The starting design is a 64-residue minibinder modelled against deoxyribonuclease-4 from Bacillales.

Starting design: DDDDEDKRYSLTVRVLVDPNGDVSAVAIAHFDPDVEFTSEDMRRIRAIAEEEAEEAIETVRRLL

Target: MLFGCHLSIREGYLGAAKAAQRMNASAYQYFPKNPRSLTVKNFNQEDAEFCRDFCEEHGIFSIAHTPYPTSLTPQPEKQDPTIKSLLNDLEIANVCGSAGVVVHFGSPIRSSDPLAGYQLMIKILNKVLCQWDEPCLILLENTAGQPGSMGTTIEELVQVRSLCDYPDHWLLPGYLPCLRKRPLEWGQP

This is the structural model for those sequences.
């Protein structure tokens, strides 16, 4: 098991990797760009390359997380921006030496056709992955959902992966049964 | 005796299955921005993450 924390890139990509080392973490997660926008970032490539070299030297694992507006079931006018944003996330993460880019499972798009959301997800994933041949993966994450939601089971993730033209790009979900904000008990008897 | 302050975090455990079928886990802690966590805090959270990761890996392996 690799363990670490979510870290800010306010001090750059290399700065986040160094923060992980200072915490004695073997892994970290980060947002590769503004987490509230699909806007493609013209990132500091030299900083990202230094991050890759540092992580390789110190044995640090990393994953990027897509911006919050990222949806694998986008409205029609958002399809091209979403594809470009995902490719930008993949490029940044790949140059940083990250294992992959986390993206959430899509949502239902039409109640009269329960398969439509899955079909759109597969289409969007194929459009991204047909343009991507580097080691950095798309890491598809499940959702905590209500009845009728998509991506609430591991079986759905496995099935979507098998139906994509590029089955090497998948992540099984992290289990987050609820956001636990737990008090740490370092009890003194 | 000192009372420990409540330190809040959340934990995400992800299972990675590579193209060769090798299964691994990555655990990521998320901290409140105004709380400083020590190396001892990280060690305690890591122990919790190890238990959850072991369970998550077994769950995924049963489905593969």
């Amino acid at each position: 098991m690799l363990f670490g924390c979510h870290l800010s890139i306010r001090e750059g990509y290399l700065g986040a990797a160094k923060a992980a080392q200072r915490m004695n973490a073997s892994a970290y997660q980060y947002f590769p760009k503004n987490p509230r926008s699909l806007t493609v970032k013209n990132f500091n490539q030299e900083d990202a390359e230094f991050c890759r070299d540092f992580c390789e030297e110190h044995g640090i694992f990393s994953i990027a997380h897509t911006p919050y507006p990222t949806s694998l079931t986008p409205q029609p006018e958002k399809q091209d921006p979403t594809i470009k944003s995902l490719l930008n996330d993949l490029e940044i993460a790949n140059v940083c030496g990250s294992a992959g880019v986390v993206v959430h499972f899509g949502s239902p798009i039409r109640s009269s056709d329960p398969l439509a959301g899955y079909q759109l997800m597969i289409k969007i994933l194929n459009k991204v992955l047909c343009q991507w041949d580097e080691p950095c993966l798309i890491l598809l994450e499940n959702t905590a959902g209500q009845p009728g939601s998509m991506g609430t089971t591991i079986e759905e993730l496995v099935q979507v992966r098998s139906l994509c033209d590029y089955p090497d790009h998948w992540l099984l979900p992290g289990y987050l049964p609820c956001l636990r904000k737990r008090p740490l008990e370092w009890g003194q008897p | 005796d000192d009372d420990d302050e409540d330190k809040r975090y959340s934990l995400t455990v992800r299972v990675l299955v590579d193209p060769n079928g090798d299964v691994s886990a990555v655990a990521i802690a998320h901290f409140d921005p105004d709380v400083e966590f020590t190396s001892e805090d990280m060690r305690r959270i890591r122990a919790i993450a190890e238990e959850e990761a072991e369970e998550a890996i077994e769950t995924v392996r049963r489905l593969l």

The binder's second strand pairs with the backbone of target Leu2, Gly4 and His6. Its first strand reaches target Gln29, Ile63 and Val102, its helix covers target Met1 and Phe3, and its opening loop lies near target Leu184. All structures and outcomes here are computed predictions, untested by experiment.

Each candidate is made from the template, the best design so far. Substituted residues always belong to the binder, and the partners they touch belong to the target.

## Candidate 1

Problem: Tyr9 rests against target Arg182 and Leu184, and Ala49 against Met1 and Phe3. Say whether Tyr9 to Phe with Ala49 to Gly raises predicted binding.

Solution: It doesn't; it lowers it. Both new residues only graze the target. Glycine removes a packing methyl group and tends to destabilize helices, which may contribute.

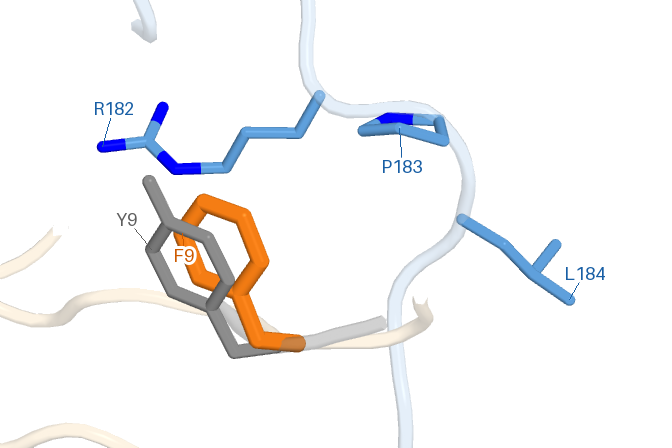
Tyr9 to Phe, with the old side chain gray, the new one orange, and target Arg182, Pro183 and Leu184 blue. Only one of the repeated predictions is pictured each time, with dashes for its possible hydrogen bonds; the text goes by what most predictions agree on, which may be fewer bonds.

## Candidate 2

Problem: Leu11 grazes target Phe3. Arg14 hydrogen-bonds to Gln29, lies against Ile63 and Val102, and forms a salt bridge with Glu141. Is Leu11 to Ala with Arg14 to Leu a predicted upgrade or downgrade?

Solution: A downgrade. Ala11 brushes Leu179, and Leu14 keeps only Ile63. Leucine probably lacks the reach and polarity this site favors.

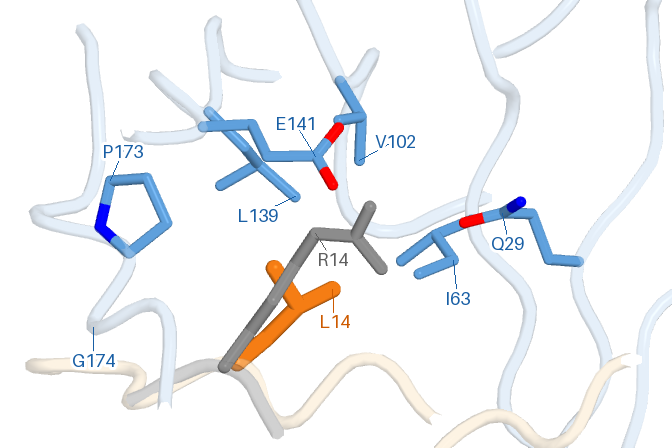
Arg14 to Leu near target Gln29, Ile63, Val102 and Glu141.

## Candidate 3

Problem: Tyr9 contacts target Arg182 and Leu184, while Ala25 pairs with the Leu2 backbone. Is a variant with Tyr9 to Glu and Ala25 to Met predicted to bind more tightly than the template?

Solution: No; predicted binding is far weaker. Met25 keeps the pairing and adds Met1, but Glu9 hardly engages, and binder Phe37 and Asp41 lose target Leu184. Poorer packing along that target loop may be part of the cause.

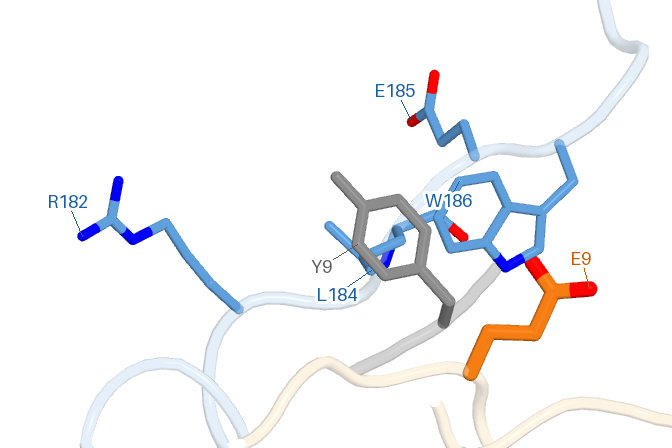
Tyr9 to Glu near target Arg182, Leu184 and Trp186.

## Candidate 4

Problem: Tyr9 to Glu now accompanies Arg14 to Asn, replacing the partners of target Leu184 and Gln29, respectively. Claim: variant and template are predicted to bind about equally. True or false?

Solution: False; the variant is predicted to bind worse. The binder shifts, and both new residues make only faint contact. Asparagine is polar but seems too short to reach Gln29.

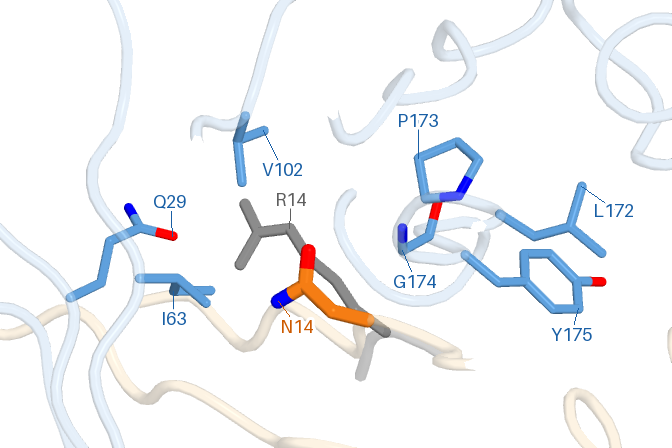
Arg14 to Asn near target Gln29, Ile63 and Val102.

## Candidate 5

Problem: Arg14 bonds to target Gln29 and Glu141, and Leu63 leans on Ile154 and Glu155. Could Arg14 to Tyr with Leu63 to Arg cost the binder some grip?

Solution: No, the predicted grip tightens, and both substitutions enter the template. Tyr14 gives up the salt bridge but hydrogen-bonds to Gln29 and packs against it, Ile63 and Val102. Arg63 keeps Ile154 and forms a salt bridge with Glu155. Both plausibly suit partly nonpolar, partly polar sites, and their contributions cannot be separated.

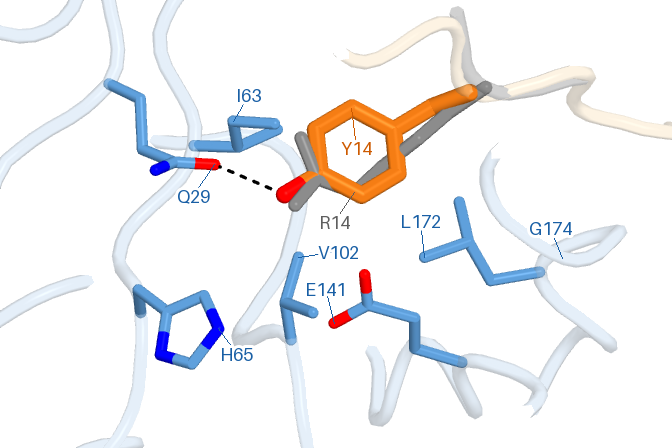
Arg14 to Tyr among target Gln29, Ile63, Val102 and Glu141.

## Candidate 6

Problem: Ile28 nestles among target Cys5, His6, Tyr28 and Gln29, while Ala29 pairs with the Gly4 and His6 backbone. Give a verdict on Ile28 to Asp with Ala29 to Gln: tighter, looser, or the same?

Solution: Far looser, by prediction. The binder cannot be placed reliably, so its new contacts are unknown. Burying a charge or crowding the paired strands could be responsible.

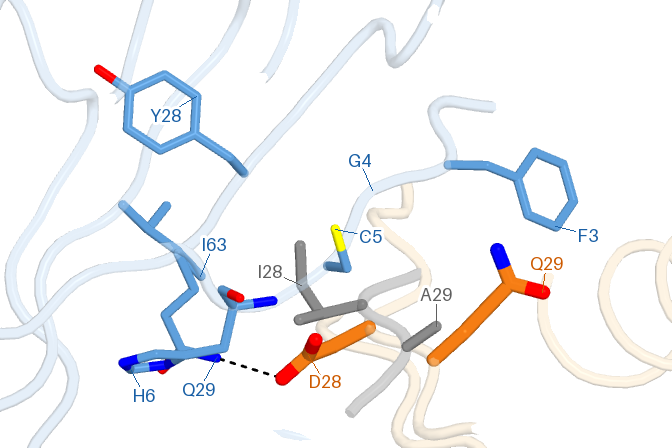
Ile28 to Asp and Ala29 to Gln, with target Gly4, Cys5, His6 and Tyr28.

## Candidate 7

Problem: Ser10 touches target Leu179, and Pro19 has no consistent partner. Say whether Ser10 to Thr with Pro19 to Glu raises binding.

Solution: It doesn't; predicted binding is flat, and the template stays. Thr10 meets Lys181, while Glu19 skims Arg161, Asp168 and Leu172. One peripheral contact seems to replace another.

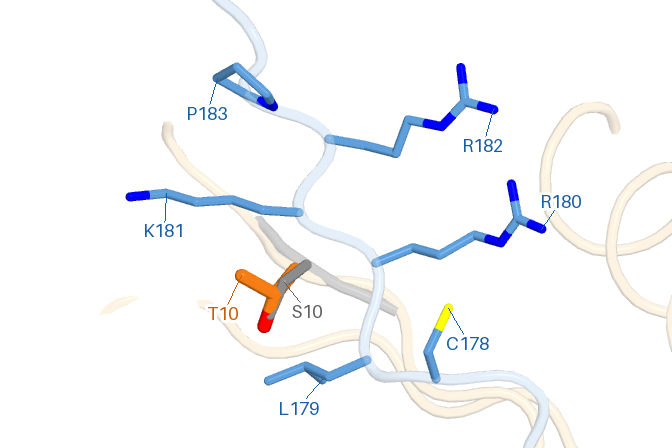
Ser10 to Thr beside target Leu179 and Lys181.

## Candidate 8

Problem: In this template, Tyr9 lies against target Pro183 and Trp186, and Phe37 makes no lasting contact. Is Tyr9 to Phe with Phe37 to Tyr a predicted upgrade or downgrade?

Solution: Neither; a sideways move that is not kept. The binder shifts, Phe9 retains Trp186, and Tyr37 finds no partner. The hydroxyl of Tyr9 appears dispensable.

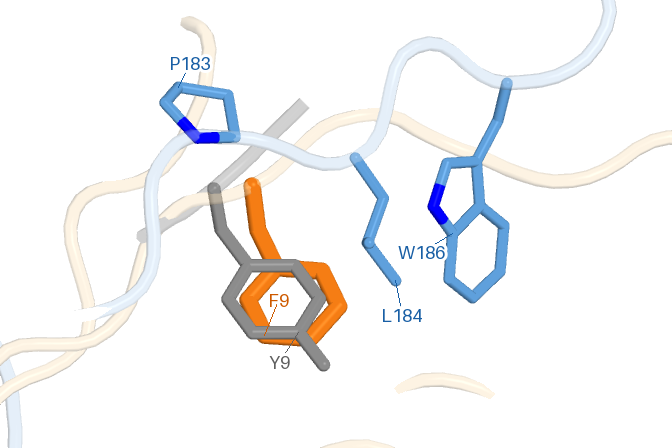
Tyr9 to Phe beside target Pro183, Leu184 and Trp186.

## Candidate 9

Problem: Glu50 rests on target Met1, and Leu64 brushes Val158. Does a variant with Glu50 to Tyr and Leu64 to Met bind more tightly than the template?

Solution: No, modelled binding is essentially unchanged, and the template stands. Tyr50 still rests on Met1, while Met64 has no stable contact. The ring apparently offers little beyond what glutamate's carbon chain supplies.

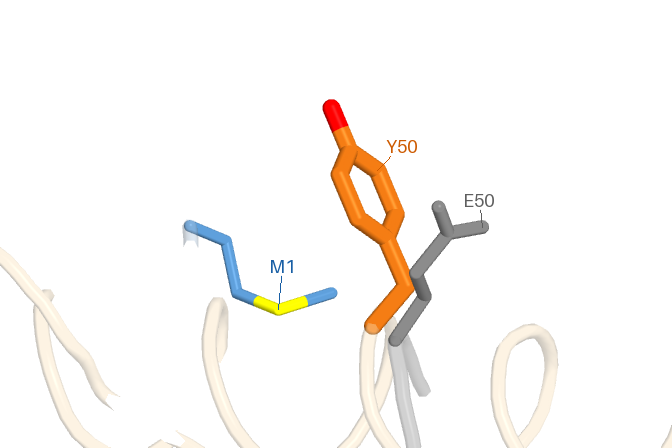
Glu50 to Tyr beside target Met1.

## Candidate 10

Problem: Pro19 lacks a regular partner, and Ala53 touches target Met1. Claim: Pro19 to Ala with Ala53 to Leu leaves binding about equal to the template's. True or false?

Solution: False; the variant is predicted to bind worse. Ala19 grazes Arg161, Asp168 and Trp170. Leu53 keeps Met1, but binder Ala49 loses it. Leucine may crowd the helix against Met1, or losing proline may slacken the binder's loop.

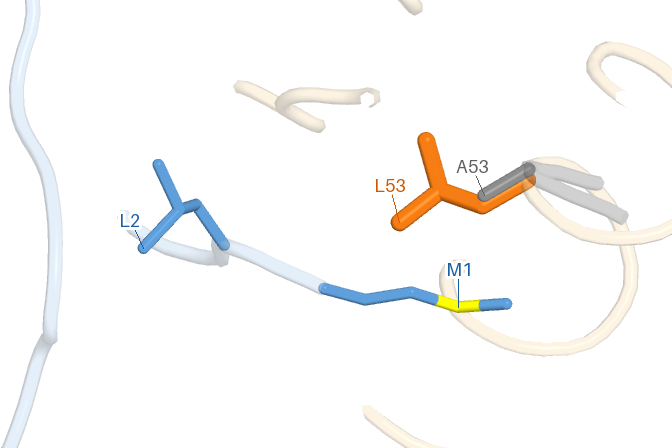
Ala53 to Leu beside target Met1 and Leu2.

## Candidate 11

Problem: Tyr9 contacts target Pro183 and Trp186, and Ile28 contacts Cys5, His6, Tyr28 and Gln29. Could Tyr9 to Arg with Ile28 to His cost the binder some grip?

Solution: Yes, the predicted grip loosens greatly. The binder shifts, and although Arg9 gains a backbone hydrogen bond with Leu184, His28 loses His6 and binder Tyr14 loses target Ile63. A flat, polar ring probably fits poorly where branched isoleucine sits, though Arg9 may share the blame.

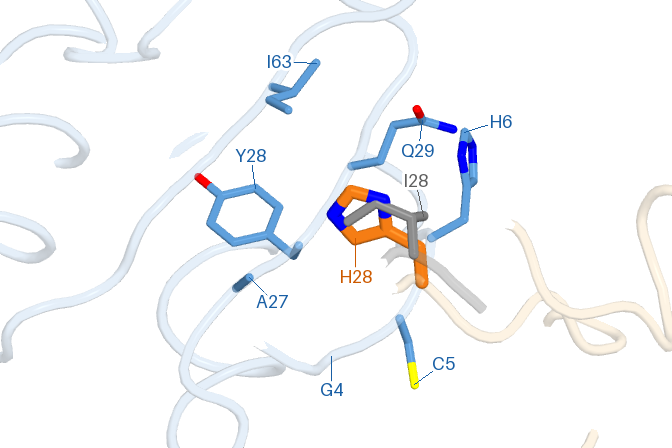
Ile28 to His among target Cys5, His6, Tyr28 and Gln29.

## Candidate 12

Problem: Val26 sits against target Leu2 and Phe61, and Ile45 against Phe3 and Trp186. Give a verdict on Val26 to Tyr with Ile45 to Val: tighter, looser, or the same?

Solution: Looser, in the model. Tyr26 adds target Ala27 and Ile63, while Val45 keeps Phe3 and trades Trp186 for Leu184. These contacts do not explain the decline, though tyrosine may be too bulky here.

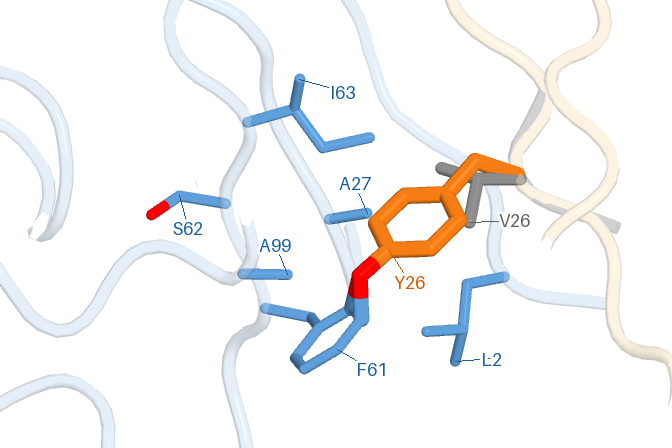
Val26 to Tyr among target Leu2, Ala27, Phe61 and Ile63.

## Candidate 13

Problem: Asp6 has no settled contact, and Glu52 forms a salt bridge with target Lys181. Say whether Asp6 to Glu with Glu52 to Asn raises binding.

Solution: It doesn't; computed binding is flat, and neither substitution is kept. Glu6 skims Leu184, and Asn52 only brushes Lys181. The lost salt bridge seems to matter little, as is common where water competes for the charges.

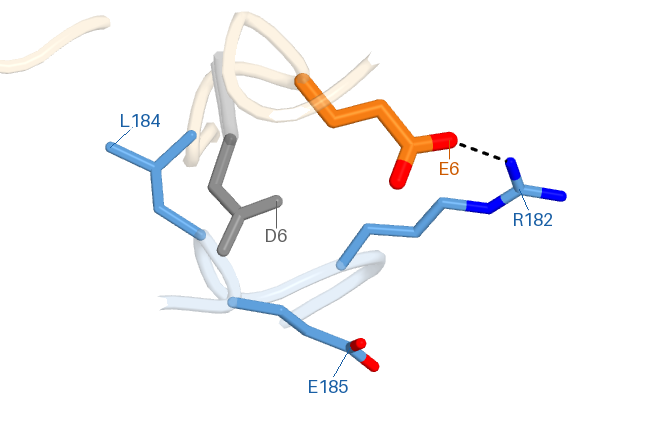
Asp6 to Glu near target Arg182, Leu184 and Glu185.

## Candidate 14

Problem: Arg8 grazes target Pro183, and Met42 lies on Phe3 and Met23. Is Arg8 to Tyr with Met42 to Phe a predicted upgrade or downgrade?

Solution: Neither, so the template stays. Tyr8 settles against Pro183, and Phe42 adds target Cys5 and Ala25, but binder Ala49 loses Met1. There seems to be room for both rings, without a net benefit.

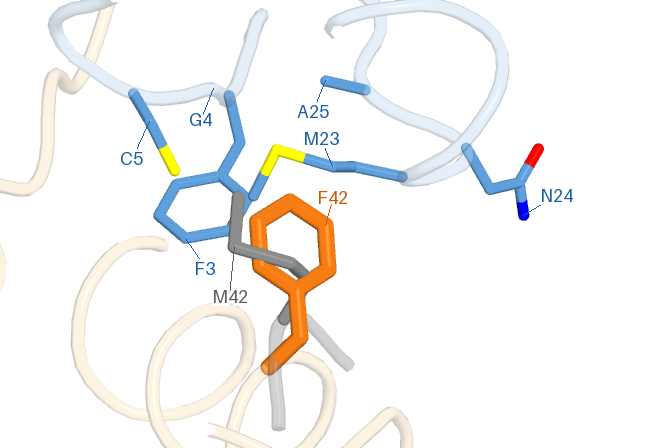
Met42 to Phe among target Phe3, Cys5, Met23 and Ala25.

## Candidate 15

Problem: Val13 lightly touches the target loop around Tyr175, and Val60 just reaches Ile154. Does a variant with Val13 to Phe and Val60 to Trp bind more tightly than the template?

Solution: No; predicted binding is weaker. Phe13 still makes only glancing contact, while Trp60 presses on Ile154, Leu157 and Gly174. Binder Tyr9 and Ile45 both lose target Trp186, so the added bulk may disturb how the target loop sits.

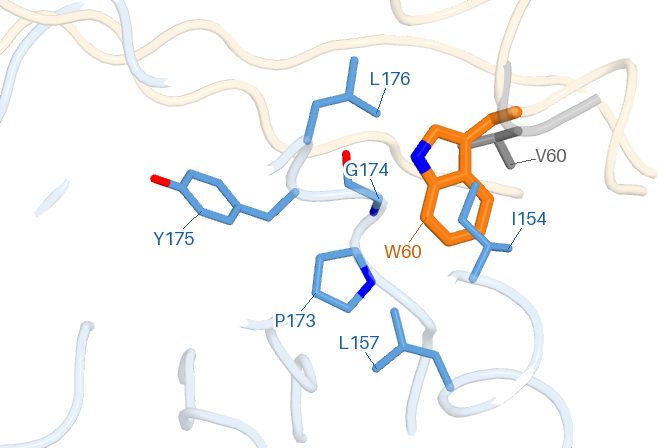
Val60 to Trp near target Ile154, Leu157 and Gly174.

## Candidate 16

Problem: Val26 contacts target Leu2 and Phe61, and Arg46 lies along Phe3. Claim: Val26 to Ile with Arg46 to Gln leaves predicted binding about equal to the template's. True or false?

Solution: True, and the template is retained. Both new residues keep the same partners. Position 26 apparently tolerates a slightly larger branched side chain, and position 46 seems not to need its charge.

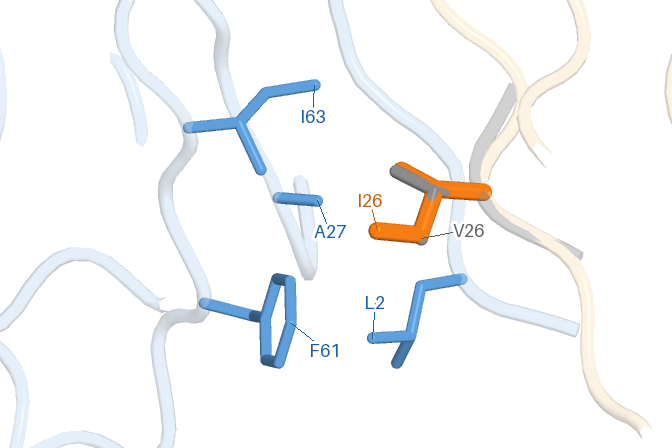
Val26 to Ile beside target Leu2 and Phe61.

## Candidate 17

Problem: Val15 skims target Leu172 and Pro173, while binder Ala27 pairs with the Leu2 and Gly4 backbone. Could Val15 to Thr with Ala27 to Val cost the binder some grip?

Solution: No, the predicted grip tightens, and both substitutions join the template. Thr15 hydrogen-bonds to the backbone of Gly174 and Tyr175. Val27 preserves the strand pairing and adds packing against Met1 and Phe3, as suits a nonpolar residue that favors strands. Either change could underlie the gain.

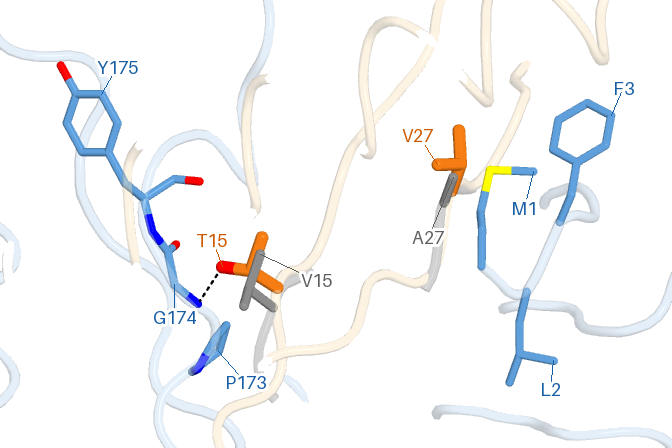
Ala27 to Val and Val15 to Thr, with target Met1, Phe3, Gly174 and Tyr175.

## Candidate 18

Problem: Thr15 hydrogen-bonds to target Gly174 and Tyr175, and Ile48 grazes Arg182. Give a verdict on Thr15 to Val with Ile48 to Arg: tighter, looser, or the same?

Solution: The same, by prediction, so neither is adopted. Val15 keeps the backbone pairing and packing with Gly174 but loses the hydroxyl's bonds, and Arg48 has no lasting partner. This suggests that Val27 supplies much of the preceding gain, although the change at 48 prevents a clean comparison.

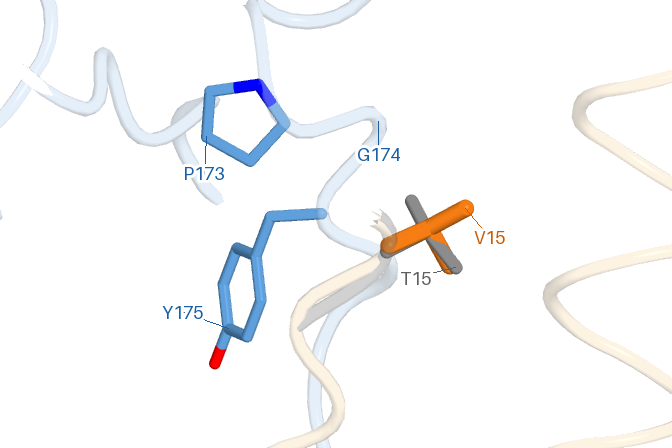
Thr15 to Val beside target Pro173, Gly174 and Tyr175.

## What the target wants

The best design overall is candidate 17, which carries Arg14 to Tyr, Val15 to Thr, Ala27 to Val and Leu63 to Arg. It is predicted to bind better than the start, with a confidently modelled interface.

Final design: DDDDEDKRYSLTVYTLVDPNGDVSAVVIAHFDPDVEFTSEDMRRIRAIAEEEAEEAIETVRRRL

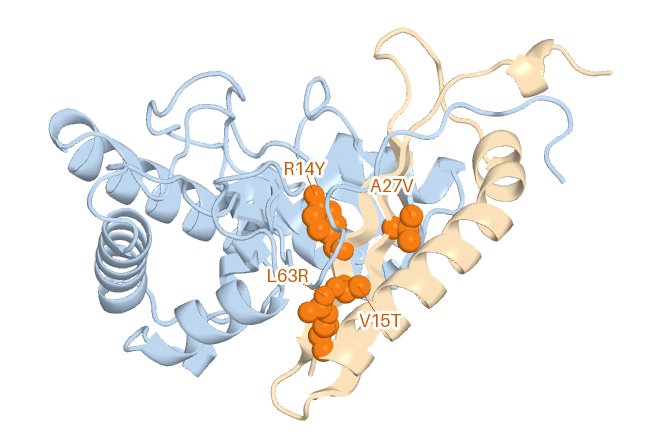
The final complex, with the target pale blue, the binder pale orange, and side chains that differ from the start as orange spheres.

The predictions favor a binder whose residues 25 to 29 pair with the backbone of target Leu2, Gly4 and His6 and carry compact, nonpolar side chains: valine or isoleucine at 26, valine at 27 and isoleucine at 28, flanked by alanines. Every large predicted loss includes a substitution at 25 or 28, although always alongside another change.

Beside that strand, they favor tyrosine at binder position 14, able to reach target Gln29 while covering Ile63 and Val102, together with arginine at binder position 63 facing target Glu155. Threonine or valine serves at 15. The binder's helix does well with alanines at 49 and 53 over target Met1, while its positions 42, 46, 50 and 52 tolerate the alternatives tried.

Because substitutions come in pairs, the cautions are inferences. The predictions disfavor charged or polar residues at binder position 28, shorter side chains at 14, and a charge in place of the ring at 9. They also argue against glycine at 49, added bulk at 25 or 53, and large aromatic rings at 13, 26 or 60, even where a bigger side chain touches more of the target.